Designing an antibody Fv against a DUF2188 domain protein

The target is a DUF2188 domain-containing protein from Bryobacteraceae: MVRANAAEVFWDASKSVWVVRIHVGAEAVRRTCKGTGHDADETALRSLAHQTAQDEGYELEDSAVSIQR

The starting heavy (HC) and light (LC) chains, each numbered sequentially: VH: QVQLVQSGAEVKKPGSSVKVSCKASGGIDDHFTISWVRQAPGQGLEWMGWILRGFGITNYAQKFQGRVIITADESSNTAYMELNSLKSEDTAVYYCAKGMEEPINEDVTRTDSAFDIWGQGTMVTVSS VL: DIVLTQTPLSLPVSLGDQASISCRSSQSLDDGYGQSRLHWYLQKPGQSPKLLIYKVSNRNSGVPDRFSGSGSGTDFTLKISRVEAEDLGVYFCSQARNGQPITFGAGTKLELK

Co-folded model of the target and the binder:
Amino acid sequence: MVRANAAEVFWDASKSVWVVRIHVGAEAVRRTCKGTGHDADETALRSLAHQTAQDEGYELEDSAVSIQR
Amino acid sequence: QVQLVQSGAEVKKPGSSVKVSCKASGGIDDHFTISWVRQAPGQGLEWMGWILRGFGITNYAQKFQGRVIITADESSNTAYMELNSLKSEDTAVYYCAKGMEEPINEDVTRTDSAFDIWGQGTMVTVSS
Amino acid sequence: DIVLTQTPLSLPVSLGDQASISCRSSQSLDDGYGQSRLHWYLQKPGQSPKLLIYKVSNRNSGVPDRFSGSGSGTDFTLKISRVEAEDLGVYFCSQARNGQPITFGAGTKLELK
């Protein structure tokens, strides 16, 4: 399993969804995360990042996750 | 339909700095990677670094670390590349380029490392 | 950094010829991410580079099927089955192996004899 450089979790207001973006070298994977409300707590948002990384086959350190409300 | 439009040519003296702009337009995601690639006259292509628009995360080629600053202004959809302490060897055309986006499914998109959209290039000439 | 060595550096052709351009990398581009991140660009005189082939063998939109890419590991090839005037220019390979800075080959100039 390959290690991701970073992950961001952010709210896309235009589509009313959380987005996870995972960076691996010069590439990125972006996932729209339907079903998680804007008011989700930090633990839920970090879980979105880790679940996305796992689904795409990447290792992701929790310290590499950034959340922007 | 994405377009990248760069600022105009510049003539600079050694030891000065240059800042080249790259404005993105068209139906694009706000959170994609812009790379900067340069080409000296008659030479090949040299990657300088990238920025992830929206978050300001950067990565620089080791050769340019300490001299290059890549930034973005999200309100104007514009990325910038500033190169400091210019030398005659920095005479080149400077390109910005965008990674290819591939939808994987309804919810997931990959930004690949292949550059499918390039700016028109900005000639920077460094002469004494 | 991963060095890409292109051969030949100059390839004189007649229109209608087959053309073959080699790109050899200093390290394997098999990094466990599926298809190798080896890409081909064409730069025509006075223009920006344009993407031809991505991830070894995938043609970019609008690229004619006379262009094909192949290879694995350290050895990659771009082939043009029948050269046309619009194909003239400089061909670059590029790699983006995960965990490495992006690098380009020195280019191969496809030109008329």

Every structure here, and every gain, loss or tie in binding, is computed rather than measured.

Trial 1 is HC G54T with LC Y33N. Gly54, in CDR-H2, has no steady contact, while Tyr33, in CDR-L1, rests against target Val2 and Tyr58. Adding these changes should make binding weaker. Thr54 hydrogen-bonds to target Glu8, but Asn33 makes no lasting contact, and HC Asp29 loses its salt bridge to target Arg30. The losses may outweigh the new bond.

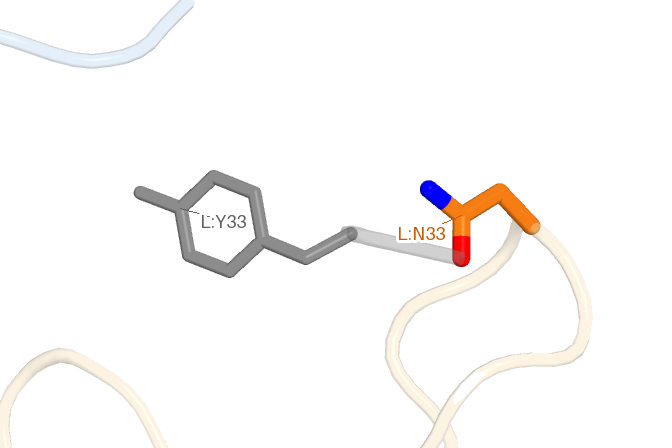
LC Y33N, with the old binder laid onto the new pose and no target residue near enough to draw; close-ups show old side chains gray, new ones orange and target residues blue. These views use one predicted model apiece and draw its polar contacts as dashes; the text goes by what most predictions agree on, which may be fewer bonds.

Trial 2 is HC L52R/I104P. Leu52 lies against target Arg21 and His23, and Ile104, in CDR-H3, only grazes target Glu56. Modeling suggests that the pair greatly loosens binding. No reliable pose emerges. Arginine may be repelled by target Arg21, or proline may distort the loop.

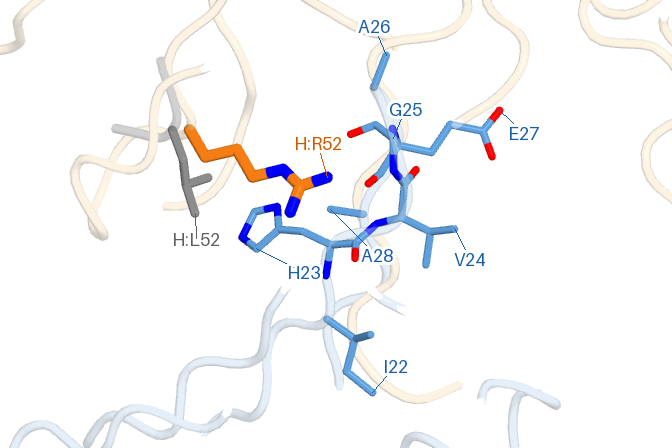
HC L52R laid onto the earlier pose, beside target residues Ile22 through Ala28.

Trial 3 is HC D29W/R110L. Asp29, in CDR-H1, forms salt bridges with target Arg21 and Arg30. Arg110, in CDR-H3, touches target Val29, pairs with Glu56 and hydrogen-bonds to Tyr58. According to the model, binding decreases sharply. The binder cannot be placed with confidence, plausibly because neither hydrophobic replacement can form a salt bridge.

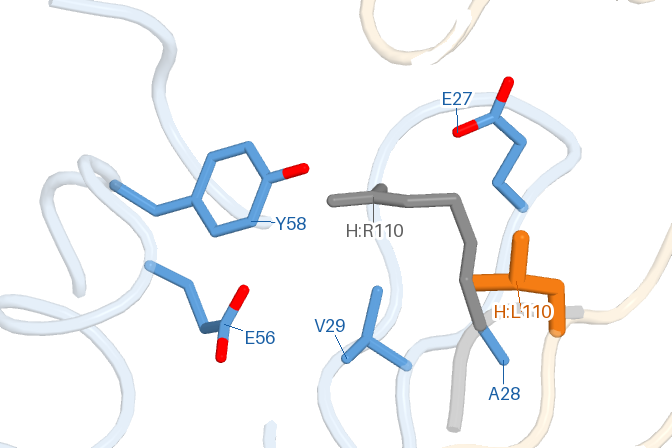
HC R110L with target Glu27, Ala28, Val29, Glu56 and Tyr58.

Trial 4, HC R110S with LC Y33G, shortens the side chains that meet target Val29 and Glu56, and Val2, respectively; both also touch target Tyr58. The complex is likely far looser than the incumbent's. Its pose is uncertain. Two setbacks involving Arg110 suggest that its reach and charge matter, though neither isolates it.

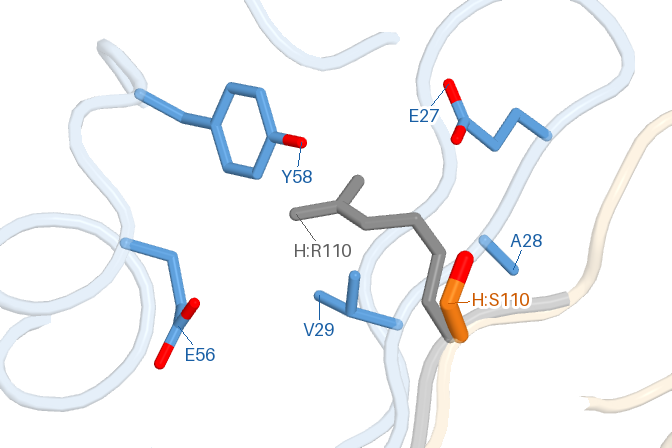
HC R110S with target Glu27, Ala28, Val29, Glu56 and Tyr58.

Trial 5 is HC D107E. Asp107 makes a backbone-to-backbone hydrogen bond with target Thr32 and a salt bridge with Lys34. The variant is predicted to behave much like the incumbent, which stays. Glu107 keeps the backbone bond and pairs with target Arg31 instead, while HC Asp29 loses target Arg30. With two basic partners nearby, either acid seems to serve.

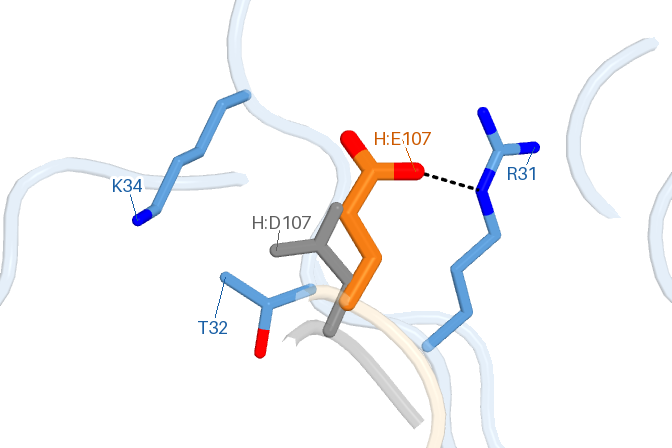
HC D107E with target Arg31, Thr32 and Lys34.

Trial 6 is HC T109Y. Thr109 sits against target Arg30, their backbones hydrogen-bonded. Here is what the change does in the prediction: it lowers affinity severely. No dependable pose remains. Tyrosine has the same backbone groups, so its bulk probably prevents the close approach that the bond requires.

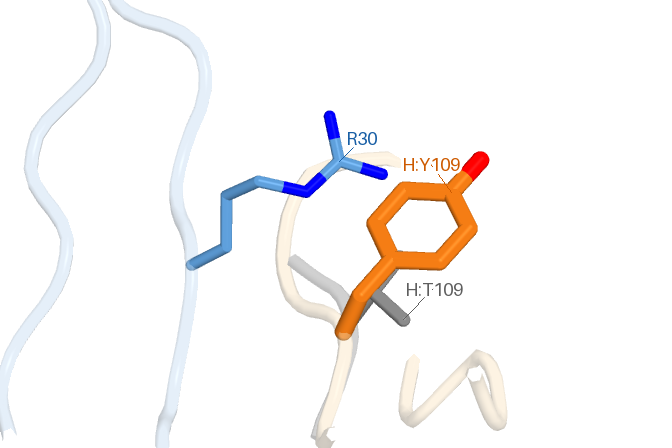
HC T109Y with target Arg30.

Trial 7 is HC V108F with LC R37P. Val108 leans on target Arg31, and Arg37, in CDR-L1, lies along target Glu27 in a salt bridge. Making both changes should leave binding much weaker. The model finds no convincing placement. Phenylalanine may crowd the target strand, while proline removes a charge and restricts the backbone.

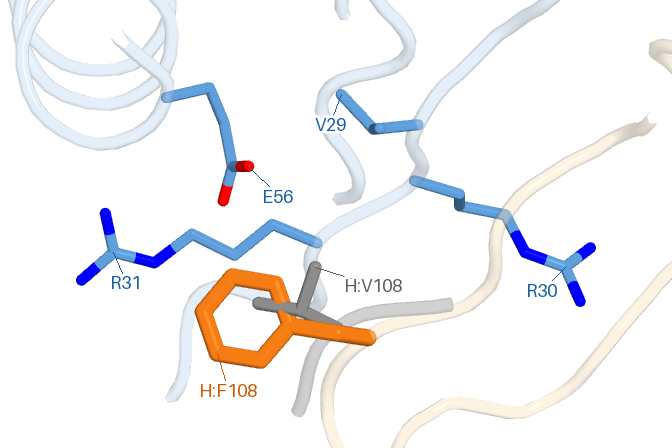
HC V108F with target Val29, Arg30, Arg31 and Glu56.

Trial 8 is HC I104N/D107Y. Ile104 brushes target Glu56, and Asp107 holds target Thr32 and Lys34. The calculation suggests that this pair loosens binding drastically. There is no trustworthy pose to inspect. Since glutamate is tolerated at 107, trading the acid for a ring is a reasonable suspect, but Asn104 may contribute.

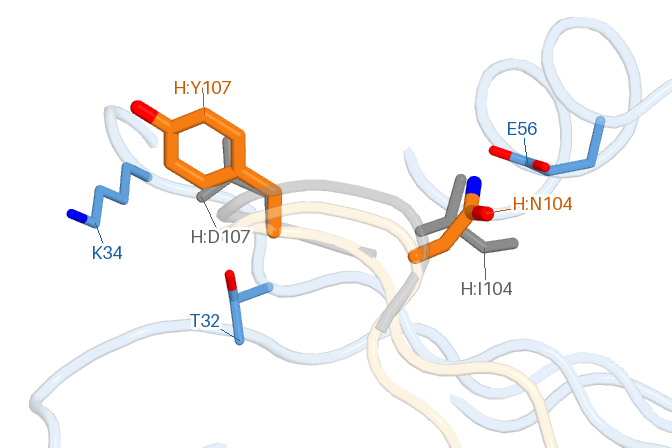
HC I104N/D107Y with target Thr32, Lys34 and Glu56.

Trial 9 is LC R37L, alone replacing the arginine paired with target Glu27. According to the model, it decreases binding. Leu37 still touches that glutamate but cannot form the salt bridge, so the charge appears to matter beyond simple contact.

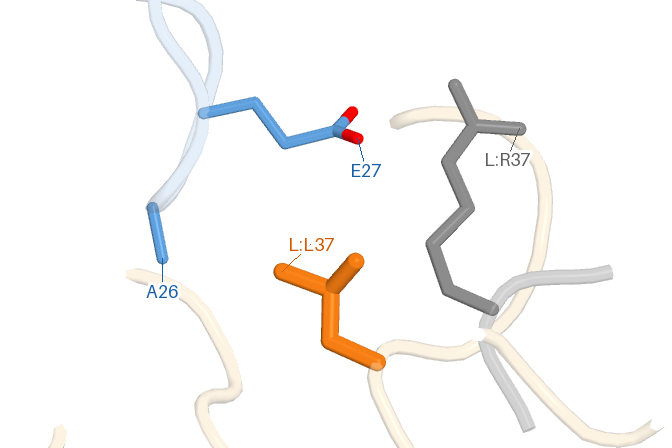
LC R37L with target Ala26 and Glu27.

Trial 10 is LC Y33R/G99R. Tyr33 contacts target Val2 and Tyr58, and Gly99, in CDR-L3, scarcely reaches target Gly25. The complex is likely tighter, and this variant becomes the incumbent. Arg33 keeps the Val2 contact and adds a salt bridge to target Glu27. Arg99 hydrogen-bonds to the backbone of target Arg3, despite their like charges. These gains may outweigh a lost bond between HC His31 and target Arg21, but neither change can be credited alone.

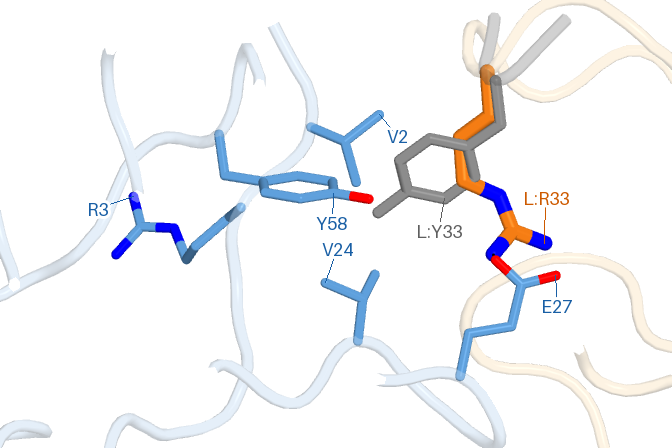
LC Y33R with target Val2, Arg3, Val24, Glu27 and Tyr58.

Trial 11 is HC L52Q with LC R33T. Leu52 now touches target His23, and Arg33 touches target Val2 and Glu27. The variant behaves, in the prediction, about like the incumbent, and is not kept. Gln52 preserves the His23 contact, Thr33 has no steady partner, and HC Phe55 picks up target Ser66. The Arg33 salt bridge may be dispensable, unless the other change compensates.

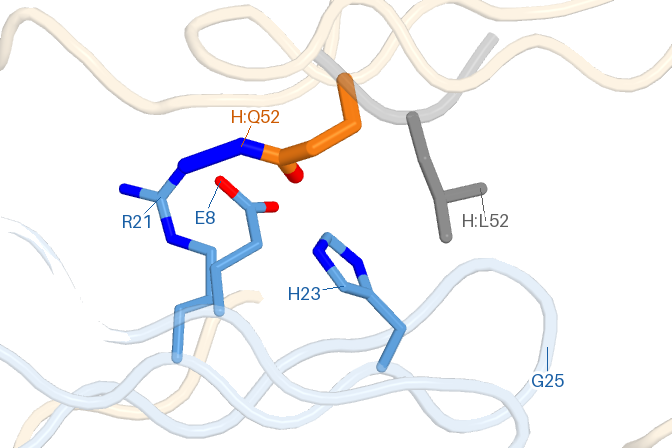
HC L52Q with target Glu8, Arg21, His23 and Gly25.

Trial 12 is LC R37H/N98L. Arg37 pairs with target Glu27, while Asn98 now only skims target Val2, Val24 and Gly25. The computed effect is lower affinity. Leu98 nestles against target Val2, Val24 and Glu27, and His37 hydrogen-bonds to Glu27. However, that glutamate loses its salt bridges to LC positions 33 and 37 and its bond to HC Ser113. A mostly neutral histidine is probably a poor substitute for arginine.

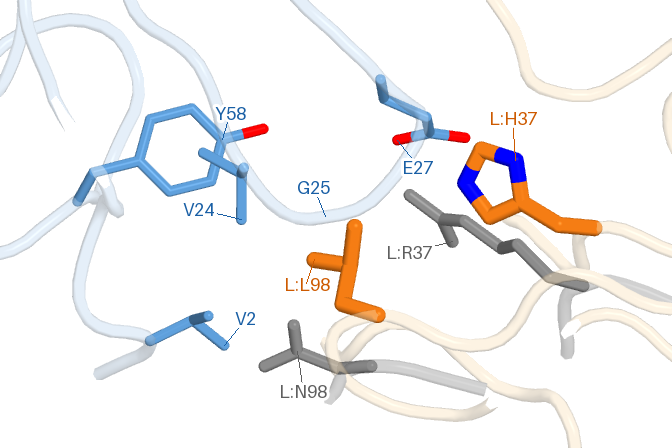
LC R37H/N98L with target Val2, Val24, Gly25, Glu27 and Tyr58.

Trial 13 is LC R33W/R37T. Both arginines pair with target Glu27, and Arg33 also touches target Val2. Introducing these changes should make binding far weaker. Trp33 lies on target Met1 and Val2, Thr37 hardly reaches Glu27, and HC Ser113 loses its bond to it. Depriving the carboxylate of these partners likely costs more than the ring supplies.

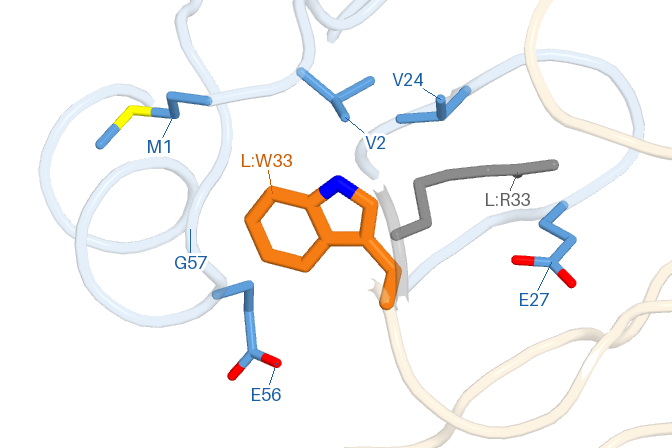
LC R33W with target Met1, Val2, Val24, Glu27, Glu56 and Gly57.

Trial 14 is HC D112L. Asp112, in CDR-H3, sits close to the like charge of target Glu27. The modeled complex suggests that the change tightens binding, and it joins the incumbent. Leu112 rests against Glu27, HC Ser113 shifts its hydrogen bond to the backbone of target Ala26, and HC His31 regains its bond to target Arg21. Replacing repulsion with packing is the likely benefit.

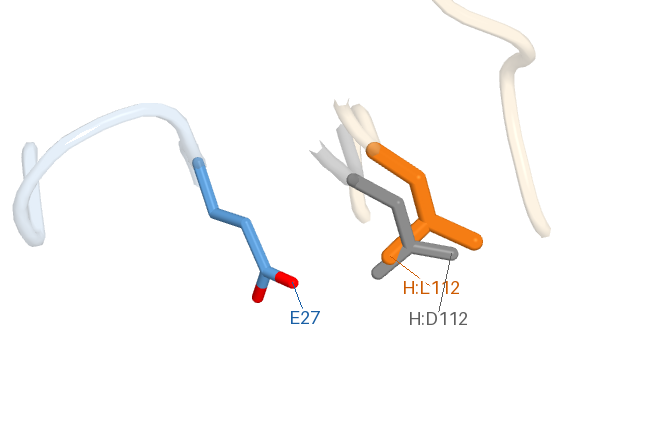
HC D112L with target Glu27.

Trial 15 is LC R99P. Arg99 hydrogen-bonds to the backbone of target Arg3. According to the model, binding is essentially unaffected, so the incumbent stays. Pro99 touches target Val2. HC Thr33 and Trp50 gain contacts with target Ala26 and Gly25, while HC His31 and Leu112 lose packing. These shifts may cancel, and arginine seems not to be required here.

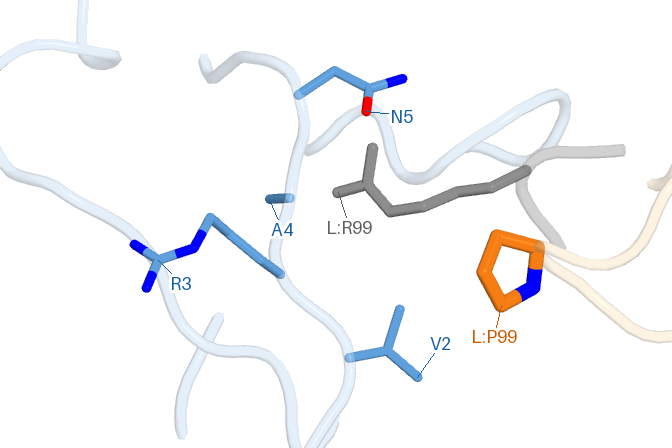
LC R99P with target Val2, Arg3, Ala4 and Asn5.

Trial 16 is HC S113A with LC P101V. Ser113 bonds to the backbone of target Ala26, and Pro101, in CDR-L3, has no steady contact. The complex is likely tighter than the incumbent's, and both changes are kept. The pose shifts: Ala113 sits against target Ala26 and Glu27, with a backbone hydrogen bond to the latter, and HC Thr33 and Trp50 close on target Ala26 and Gly25. HC His31 leaves target Phe10 and Arg21. Alanine may seat this target loop more snugly, though Val101, still out of contact, could act indirectly.

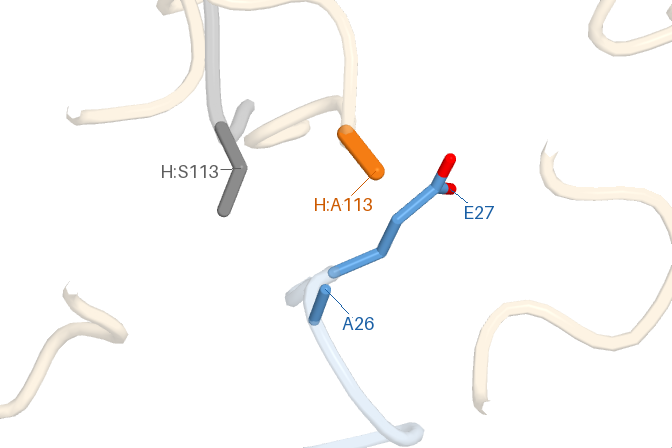
HC S113A with target Ala26 and Glu27.

The best design carries HC D112L/S113A and LC Y33R/G99R/P101V, and is predicted to bind far better than the start, with a confidently modeled interface: VH: QVQLVQSGAEVKKPGSSVKVSCKASGGIDDHFTISWVRQAPGQGLEWMGWILRGFGITNYAQKFQGRVIITADESSNTAYMELNSLKSEDTAVYYCAKGMEEPINEDVTRTLAAFDIWGQGTMVTVSS VL: DIVLTQTPLSLPVSLGDQASISCRSSQSLDDGRGQSRLHWYLQKPGQSPKLLIYKVSNRNSGVPDRFSGSGSGTDFTLKISRVEAEDLGVYFCSQARNRQVITFGAGTKLELK

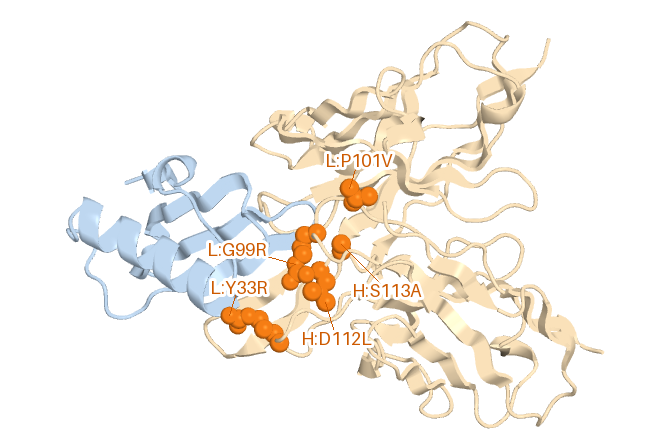
The final complex, target pale blue and binder pale orange, with side chains that differ from the start as orange spheres.

The predictions favor a CDR-H3 that runs along the target strand, with HC Asp107, Thr109 and Thr111 bonding backbone to backbone with target Thr32, Arg30 and Ala28. They favor compact side chains at HC 108 and 109, an acid at HC 107 near target Arg31 and Lys34, and probably arginine at HC 110 for target Glu56. Aromatic rings at HC 107 to 109 are best avoided, most clearly at 109.

Around target Glu27, the predictions favor positive charge and nonpolar packing: arginine at LC 37, leucine rather than an acid at HC 112, and perhaps alanine at HC 113. LC 33 and 99 appear more tolerant; in the final pose, Arg99 pairs with target Glu27 while Arg33 bonds to the backbone of target Asp55. An uncharged residue at HC 52 seems to suit target His23. Every variant that gives up LC Arg37 is predicted to bind less well.